The target is a DUF4286 family protein from Gammaproteobacteria, and the sequence shown may be one domain of it. The binder is a nanobody, a single antibody domain that meets its target mainly through three loops, CDR1 to CDR3. Residues are numbered sequentially along each chain as shown, not by an antibody scheme.

Target sequence: MQTYTFIVLTNPSEGSEEEYNRWYEEQHIPDLLKVPGVIGAQRFRMAHDPMQANPLWRYLVIYELQTEDPKEVMDEVLRRVGGETMPMSEALDPHLFAVVYEPVSVGGGAP

Starting binder sequence: QVQLQESGGGLVQAGGSLRLSCAASGNTRSLFLMGWYRQAPGKEREFVAAIVGETWTAYADSVKGRFTISRDNAKNTVYLQMNSLKPEDTAVYYCASILRGYWGQGTQVTVSS

A model of the two together, with the target as the first chain:
Amino acid sequence: MQTYTFIVLTNPSEGSEEEYNRWYEEQHIPDLLKVPGVIGAQRFRMAHDPMQANPLWRYLVIYELQTEDPKEVMDEVLRRVGGETMPMSEALDPHLFAVVYEPVSVGGGAP
Amino acid sequence: QVQLQESGGGLVQAGGSLRLSCAASGNTRSLFLMGWYRQAPGKEREFVAAIVGETWTAYADSVKGRFTISRDNAKNTVYLQMNSLKPEDTAVYYCASILRGYWGQGTQVTVSS
């Protein structure tokens, strides 16, 4: 079993931020945590944007994955999205950014 | 408010190939997460493949290595390349805008032995 960090950047649909946050916290995060290999999640809201990027990602989720195959975890997420076990919301803007990172060791540090 | 139209289905012998197309019109912002599903007679609709953006793809185990989902955003079109077709791939294939629940009317794929 290895650990990975799965990062998702999203925005609420225009005018839907309250519904988006409710759906994310009460429905989506719990559903993601049911996916085998997803063992933790923390949501964040942008506090400061020093680069003033455009487009602006207002929300971040960091998931902790523990798995031998992070691609399989991501594939299972896609198989569930929009189904009964992972209902989606129109309050989520459809454009998102998602990526999985692995820990980096230098000089044979961690196992 | 998006309309999806599948095409490219037909009759093909086992081992053959087909390429399905899903043309989208209307509000194309909902096309970011697209998928293909299929339904054989007397069975429930099942997941085949999905694509997020341009590169994040997932497949059902039964089609991995044989099917490839892709998209052409300039044409608002999603494709399903189906190689090494088997009789059990026989079904009506649907494309979908997964986040909004829009579905096409389907295209029949029949694979003869």

Every structure here is a computer model, and every effect on binding is a prediction made by scoring those modelled interfaces; nothing is measured.

The site on the target has two characters. One part is largely greasy: M74, V77 and L78 on helices, with F6 and A98 on strands nearby, and the charged D75 and R79 beside them. The other is made of loops, where V81, G82, M88, L92, P94 and L96 sit among the polar or charged S13, S89, E90, D93 and H95.

In the starting model, the binder's CDR2 covers the helix: A50, V52, W56 and A58 all rest against the target's L78. CDR1 covers the loops, with R29 forming a salt bridge to D93 and F32 lying against P94, H95 and L96. CDR3 adds I98, L99 and R100. From the framework, F47 lies against R79, while K64 sits near that same arginine with a like charge. Each design below changes the current lead, meaning the best design so far.

### Design 1: Y59M + I98L

Y59 is in CDR2, and its backbone hydrogen-bonds to the target's R79. I98 is in CDR3 and rests against V81. One mutation swaps an aromatic side chain for a flexible, sulfur-containing one; the other only rearranges the branching of a greasy residue.

Predicted affinity falls sharply, and the starting design remains the current lead. The model finds no placement for the pair that can be trusted, so there are no new contacts to interpret. Loss of the tyrosine's aromatic ring may matter, but the two mutations are not separated.

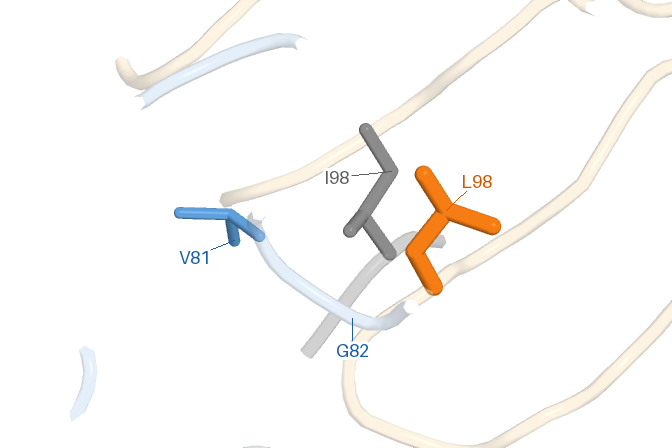
Close-up of I98L, with the old side chain in gray, the new one in orange and the target's V81 and G82 in blue. Here and below, any dashes link polar atoms that lie close in one sampled model; only those that persist from model to model count as bonds in the text.

### Design 2: R100Y

R100 is in CDR3. Its side chain hydrogen-bonds to the target's backbone at E90 and L92, and it also lies against E90 and P94. Tyrosine is aromatic and carries no positive charge.

Predicted binding is essentially unchanged, so the mutation is not carried forward. Y100 keeps only its contact with E90. Since those lost contacts cost little in the prediction, this position seems tolerant, perhaps because a large, partly polar side chain can still cover E90.

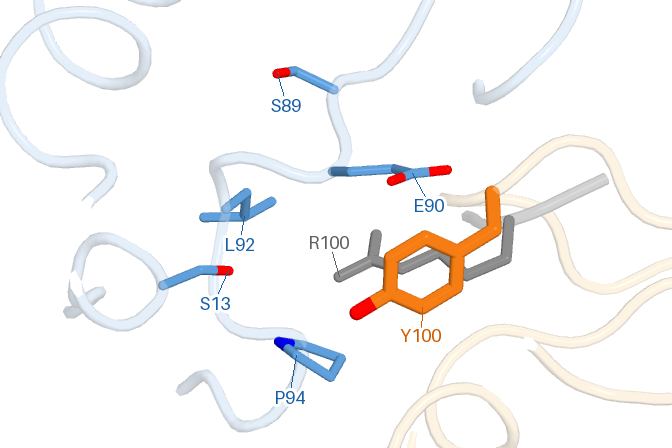
Close-up of R100Y beside the target's S13, S89, E90, L92 and P94.

### Design 3: R29V

R29, in CDR1, pairs its positive charge with the target's D93 and lies against H95. Valine is shorter and uncharged.

This mutation is predicted to weaken binding, and the lead stands. V29 makes no lasting contact with the target. The likely reason is simple: valine cannot form a salt bridge with D93.

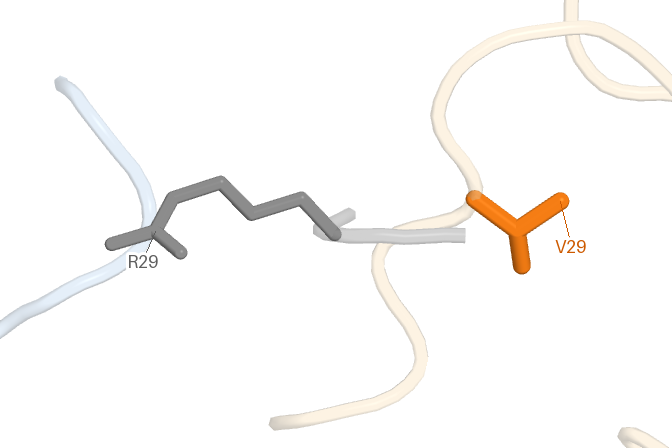
Close-up of R29V, with the old binder laid onto the new pose; no target residue is close enough to be drawn.

### Design 4: T55S + I98L

T55, in CDR2, has no lasting contact with the target, and serine is a slightly smaller relative of it. I98L returns with this new partner; in the lead, I98 rests against the target's V81.

Predicted binding is reduced, and neither mutation is kept. S55 still has no lasting contact, while L98 only grazes V81, G82 and M88. Elsewhere, R100 loses its hydrogen bond to the backbone of L92. That loss may contribute, though the change at R100 in the previous lead comparison cost little, and the pair does not show which mutation is responsible.

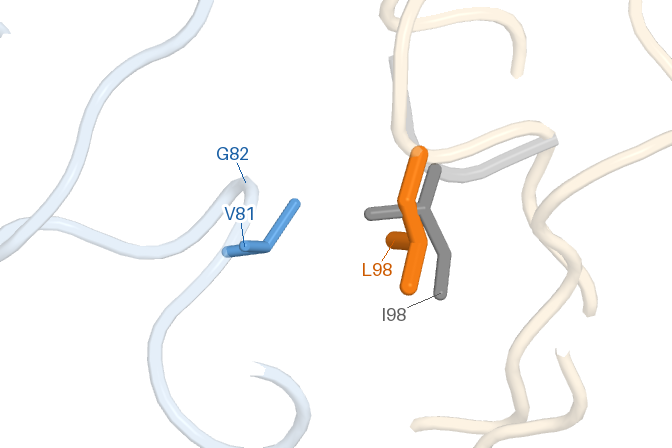
Close-up of I98L, made together with T55S, beside the target's V81 and G82.

### Design 5: A50F

A50 is a small CDR2 residue resting against the target's L78. Phenylalanine is also greasy but far larger.

The mutation is predicted to diminish binding severely, and A50 stays. The model gives no dependable placement for F50. Bulk is the probable problem, since the greasy character is kept and the size is what changes most.

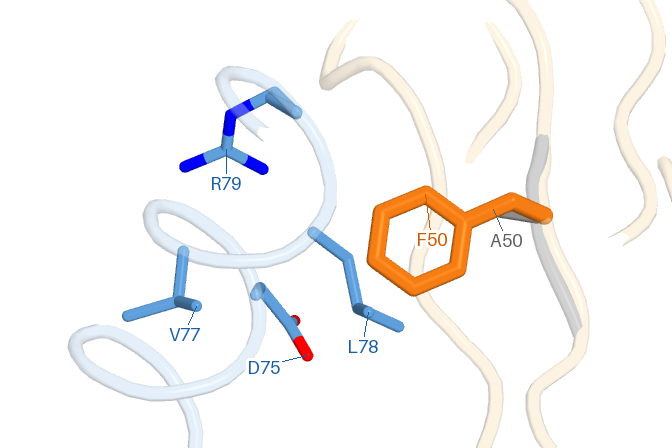
Close-up of A50F, laid onto the earlier design's pose, with the target's D75, V77, L78 and R79.

### Design 6: I98L + L99A

Both mutations are in CDR3. I98 rests against the target's V81, and its neighbor L99 against M88 and P94. The first keeps a greasy side chain of similar size; the second trims leucine to a single methyl group.

Predicted affinity rises, and the pair becomes the current lead. L98 makes only light contact with V81, G82 and M88. A99 keeps P94 but gives up M88, while W56 in CDR2 now also reaches V77. Perhaps the smaller residue at 99 lets the interface settle better, but no variant tests L99A alone, so the gain belongs to the pair.

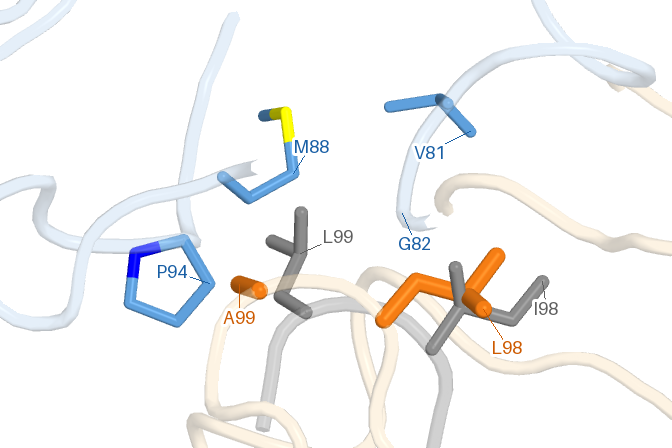
Close-up of L99A and I98L with the target's V81, G82, M88 and P94.

### Design 7: S30D

S30 sits in CDR1 next to R29 and makes only slight contact with the target's P94. Aspartate is somewhat larger and brings a negative charge.

Predicted binding is improved, and D30 joins the lead. Its own contact with P94 is as slight as before. The visible changes are elsewhere: L33 now rests against P94, and the backbone of Y59 hydrogen-bonds to R79, while R100 loses its bond to the backbone of E90. The benefit may be indirect, because D30's own contacts do not explain it.

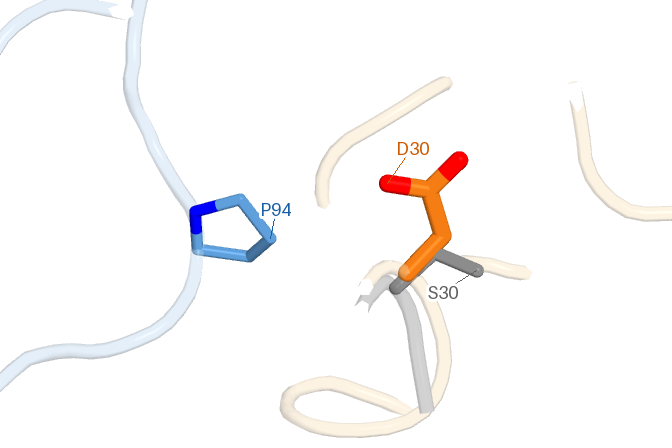
Close-up of S30D beside the target's P94.

### Design 8: R29Y

R29 still forms its salt bridge with the target's D93 and lies against H95. Tyrosine offers a hydroxyl and an aromatic ring in place of the positive charge.

Predicted affinity is lower, so R29 remains. Y29 is far from idle: it hydrogen-bonds to D93 and lies against D93, P94 and H95. Even so, a neutral side chain cannot replace the charge pairing with D93, which probably accounts for the loss.

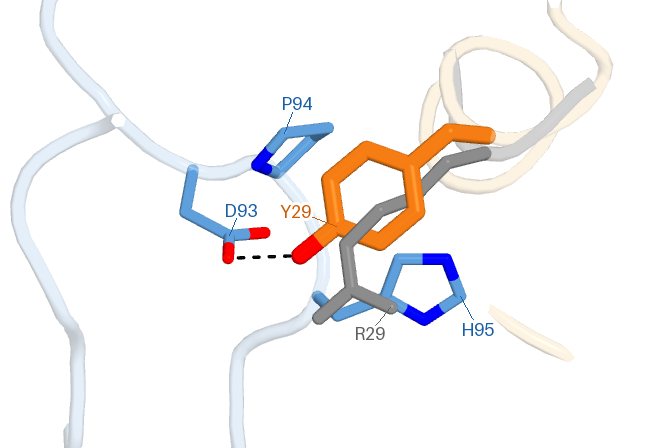
Close-up of R29Y with the target's D93, P94 and H95.

### Design 9: W56L + L98F

W56 is a broad CDR2 contact. Its side chain hydrogen-bonds to the backbone of the target's M74 and covers M74, V77, L78 and the target's own A98. L98 of the binder lightly touches V81, G82 and M88. One mutation removes an aromatic side chain, and the other adds one.

The pair is predicted to weaken binding greatly, and the lead is unchanged. Neither new side chain has a reliable modelled position. Leucine is smaller than tryptophan and cannot make its side-chain hydrogen bond, a plausible part of the loss, but L98F may also contribute.

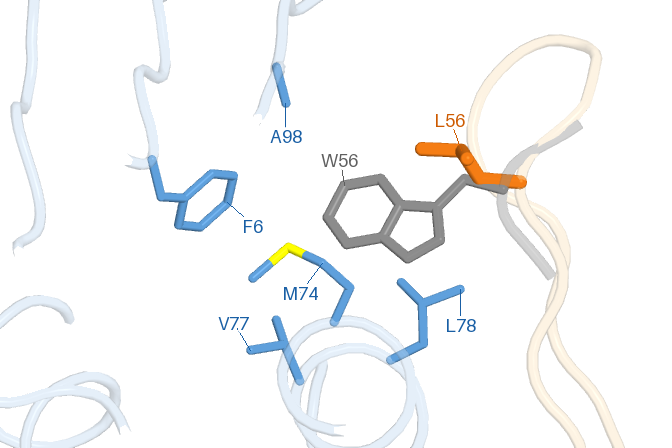
Close-up of W56L, laid onto the earlier design's pose, with the target's F6, M74, V77, L78 and A98.

### Design 10: L33Q + V52F

L33, in CDR1, rests against the target's P94, and V52, in CDR2, against L78. The first mutation makes a greasy residue polar; the second enlarges one.

Predicted binding is strongly reduced, and both original residues stay. Q33 moves to V81, while F52 reaches both L78 and L96. F32 loses L96, although D30 now lies against P94 and L98 against G82. Polar glutamine is a poor match for greasy V81, which may be part of the cost; the share due to V52F is unknown.

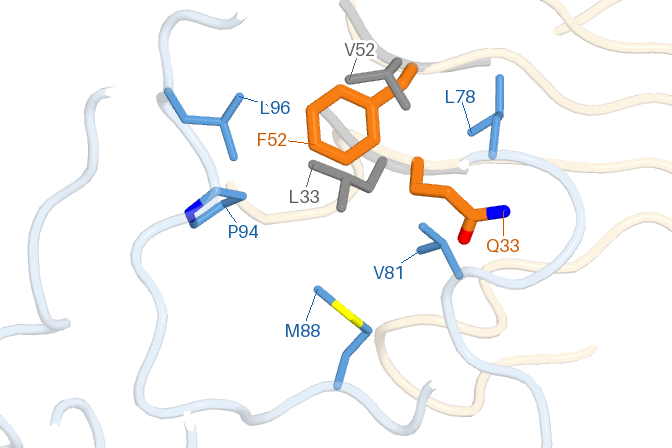
Close-up of L33Q and V52F with the target's L78, V81, M88, P94 and L96.

### Design 11: V52M + L98I

V52 rests against the target's L78, and L98 has its light contacts with V81, G82 and M88. Methionine is longer than valine, while L98I restores the starting residue at 98.

Predicted affinity falls, and the lead keeps V52 and L98. M52 touches L78 and L96, and I98 rests against V81. R100 also regains its bond to the backbone of E90 and its contact with P94, while L33 shifts from P94 to V81. More contacts appear than disappear, so the contacts do not explain the result.

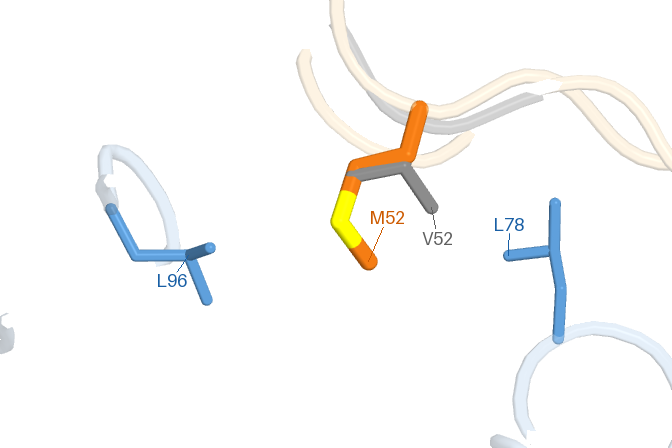
Close-up of V52M, made together with L98I, beside the target's L78 and L96.

### Design 12: R29K + L98I

R29 has its salt bridge with the target's D93 and its contact with H95; L98 lightly touches V81, G82 and M88. Lysine keeps the positive charge at 29, and isoleucine is tried again at 98.

Predicted binding is reduced, and the lead stands. K29 keeps the salt bridge but not the contact with H95. I98 rests against V81 and R100 against P94, yet L33 loses P94, and W56 loses both V77 and its bond to the backbone of M74. The weaker hold of W56 may explain some of the drop, but either mutation could be behind it.

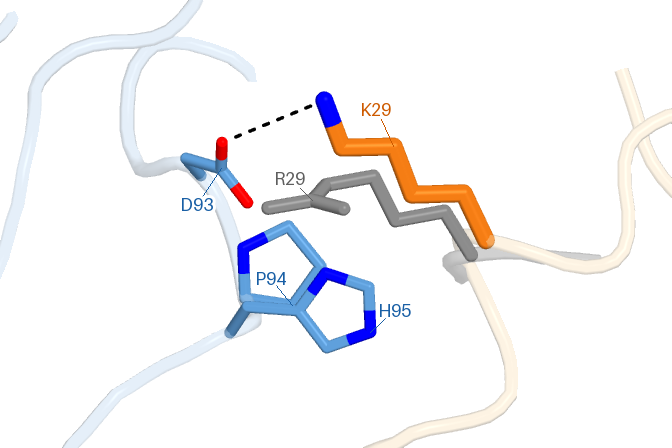
Close-up of R29K, made together with L98I, with the target's D93, P94 and H95.

### Design 13: F32Y

F32, in CDR1, lies against the target's P94, H95 and L96. Tyrosine keeps the aromatic ring and adds a hydroxyl.

The mutation is predicted to weaken binding, and F32 stays. Y32 keeps all three contacts, and its side chain gains a hydrogen bond to the backbone of L96; R100 regains one to the backbone of E90. The contacts alone would suggest no loss. One possibility is that the added polarity carries a cost that a contact list does not show.

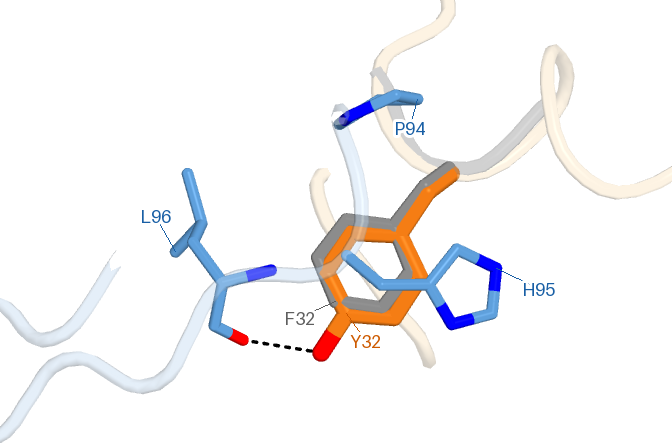
Close-up of F32Y with the target's P94, H95 and L96.

### Design 14: A50M + L98Y

A50 rests against the target's L78, and L98 makes light contact with V81, G82 and M88. Both mutations bring in larger side chains.

Predicted affinity drops steeply, and neither is adopted. The model cannot place M50 or Y98 with any assurance. Added size is a reasonable suspect, though the pair does not show at which position it does the harm.

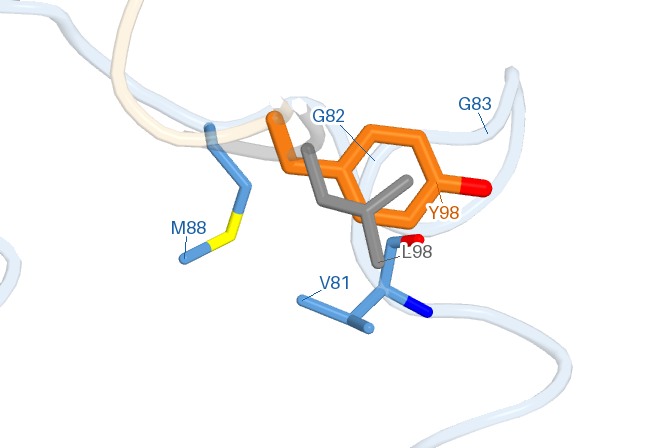
Close-up of L98Y, laid onto the earlier design's pose, with the target's V81, G82, G83 and M88.

### Design 15: R29M + F32W

Both mutations fall in CDR1. R29 pairs with the target's D93 and touches H95, while F32 covers P94, H95 and L96. Methionine is uncharged, and tryptophan is a larger aromatic.

The pair is predicted to diminish binding severely, and the lead remains. M29 has only a faint contact with P94, and W32 keeps P94 and L96 but not H95. L33 moves from P94 to V81, and the side chains of W56 and R100 lose their bonds to the backbones of M74 and L92. Losing the charge at 29 probably hurts, but the effect of F32W cannot be separated.

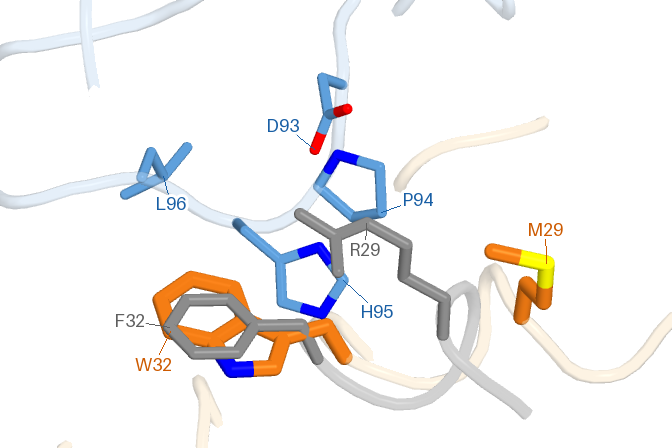
Close-up of F32W and R29M with the target's D93, P94, H95 and L96.

### Design 16: F32A

F32 lies against the target's P94, H95 and L96. Alanine removes the whole aromatic ring.

Predicted binding is greatly reduced, so F32 stays. A32 has only a trace of contact with P94. L33 also loses P94, W56 its bond to the backbone of M74, and the backbone of Y59 its bond to R79. The small methyl group probably cannot fill the space the ring covered.

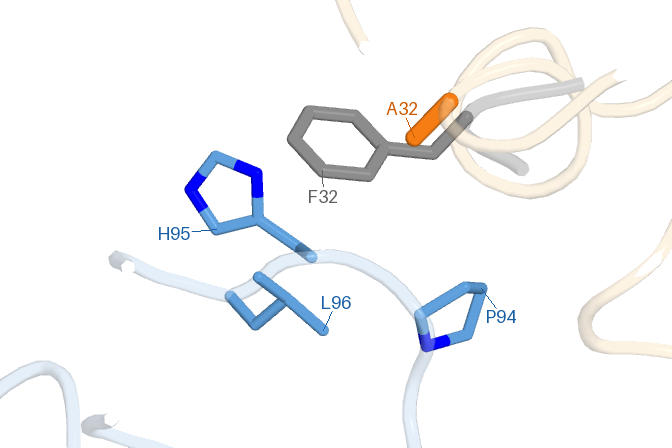
Close-up of F32A with the target's P94, H95 and L96.

### The final lead

The best design is the one reached with S30D, which also carries I98L and L99A. Its predicted affinity is much higher than that of the starting design, though the model is only moderately confident in the interface.

Final binder sequence: QVQLQESGGGLVQAGGSLRLSCAASGNTRDLFLMGWYRQAPGKEREFVAAIVGETWTAYADSVKGRFTISRDNAKNTVYLQMNSLKPEDTAVYYCASLARGYWGQGTQVTVSS

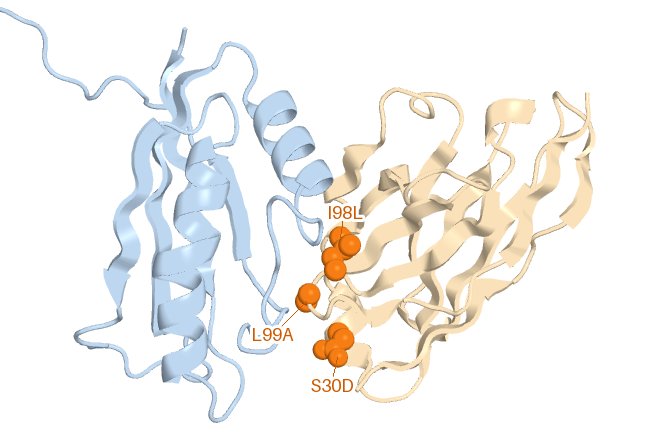
The whole final complex, with the target in pale blue, the binder in pale orange and the side chains that differ from the start as orange spheres.

### What this target wants from a binder

The predictions favor a binder that treats the two parts of the site differently. Over the loops, position 29 wants arginine. Valine and tyrosine both lose on their own, which points to the value of a positive charge facing the target's D93. Lysine keeps that charge but loses alongside L98I, so its own merit is unsettled. Position 32 wants phenylalanine: alanine is much too small, and even tyrosine, with every contact kept, is predicted to be worse. Tryptophan has been tried only beside R29M.

Over the helix, position 50 wants a small residue against L78. Phenylalanine fails there alone, and methionine fails in a pair. V52, W56 and Y59 are best left in place, with less certainty, since each has been changed only together with another residue. The same holds for greasy L33, whose polar replacement came with V52F.

In CDR3, leucine at 98 and alanine at 99 are favored as a pair. Larger aromatics at 98 appear only in failing pairs, so they are a risk rather than a proven fault. Position 100 is more forgiving, as arginine and tyrosine come out about equal in the starting design. Aspartate at 30 helps on its own, although its contacts do not show why.

The main things to avoid are losing the positive charge at 29, shrinking the aromatic residue at 32 and crowding position 50. A longer contact list is not enough: F32Y gains hydrogen bonds and is still predicted to bind less well.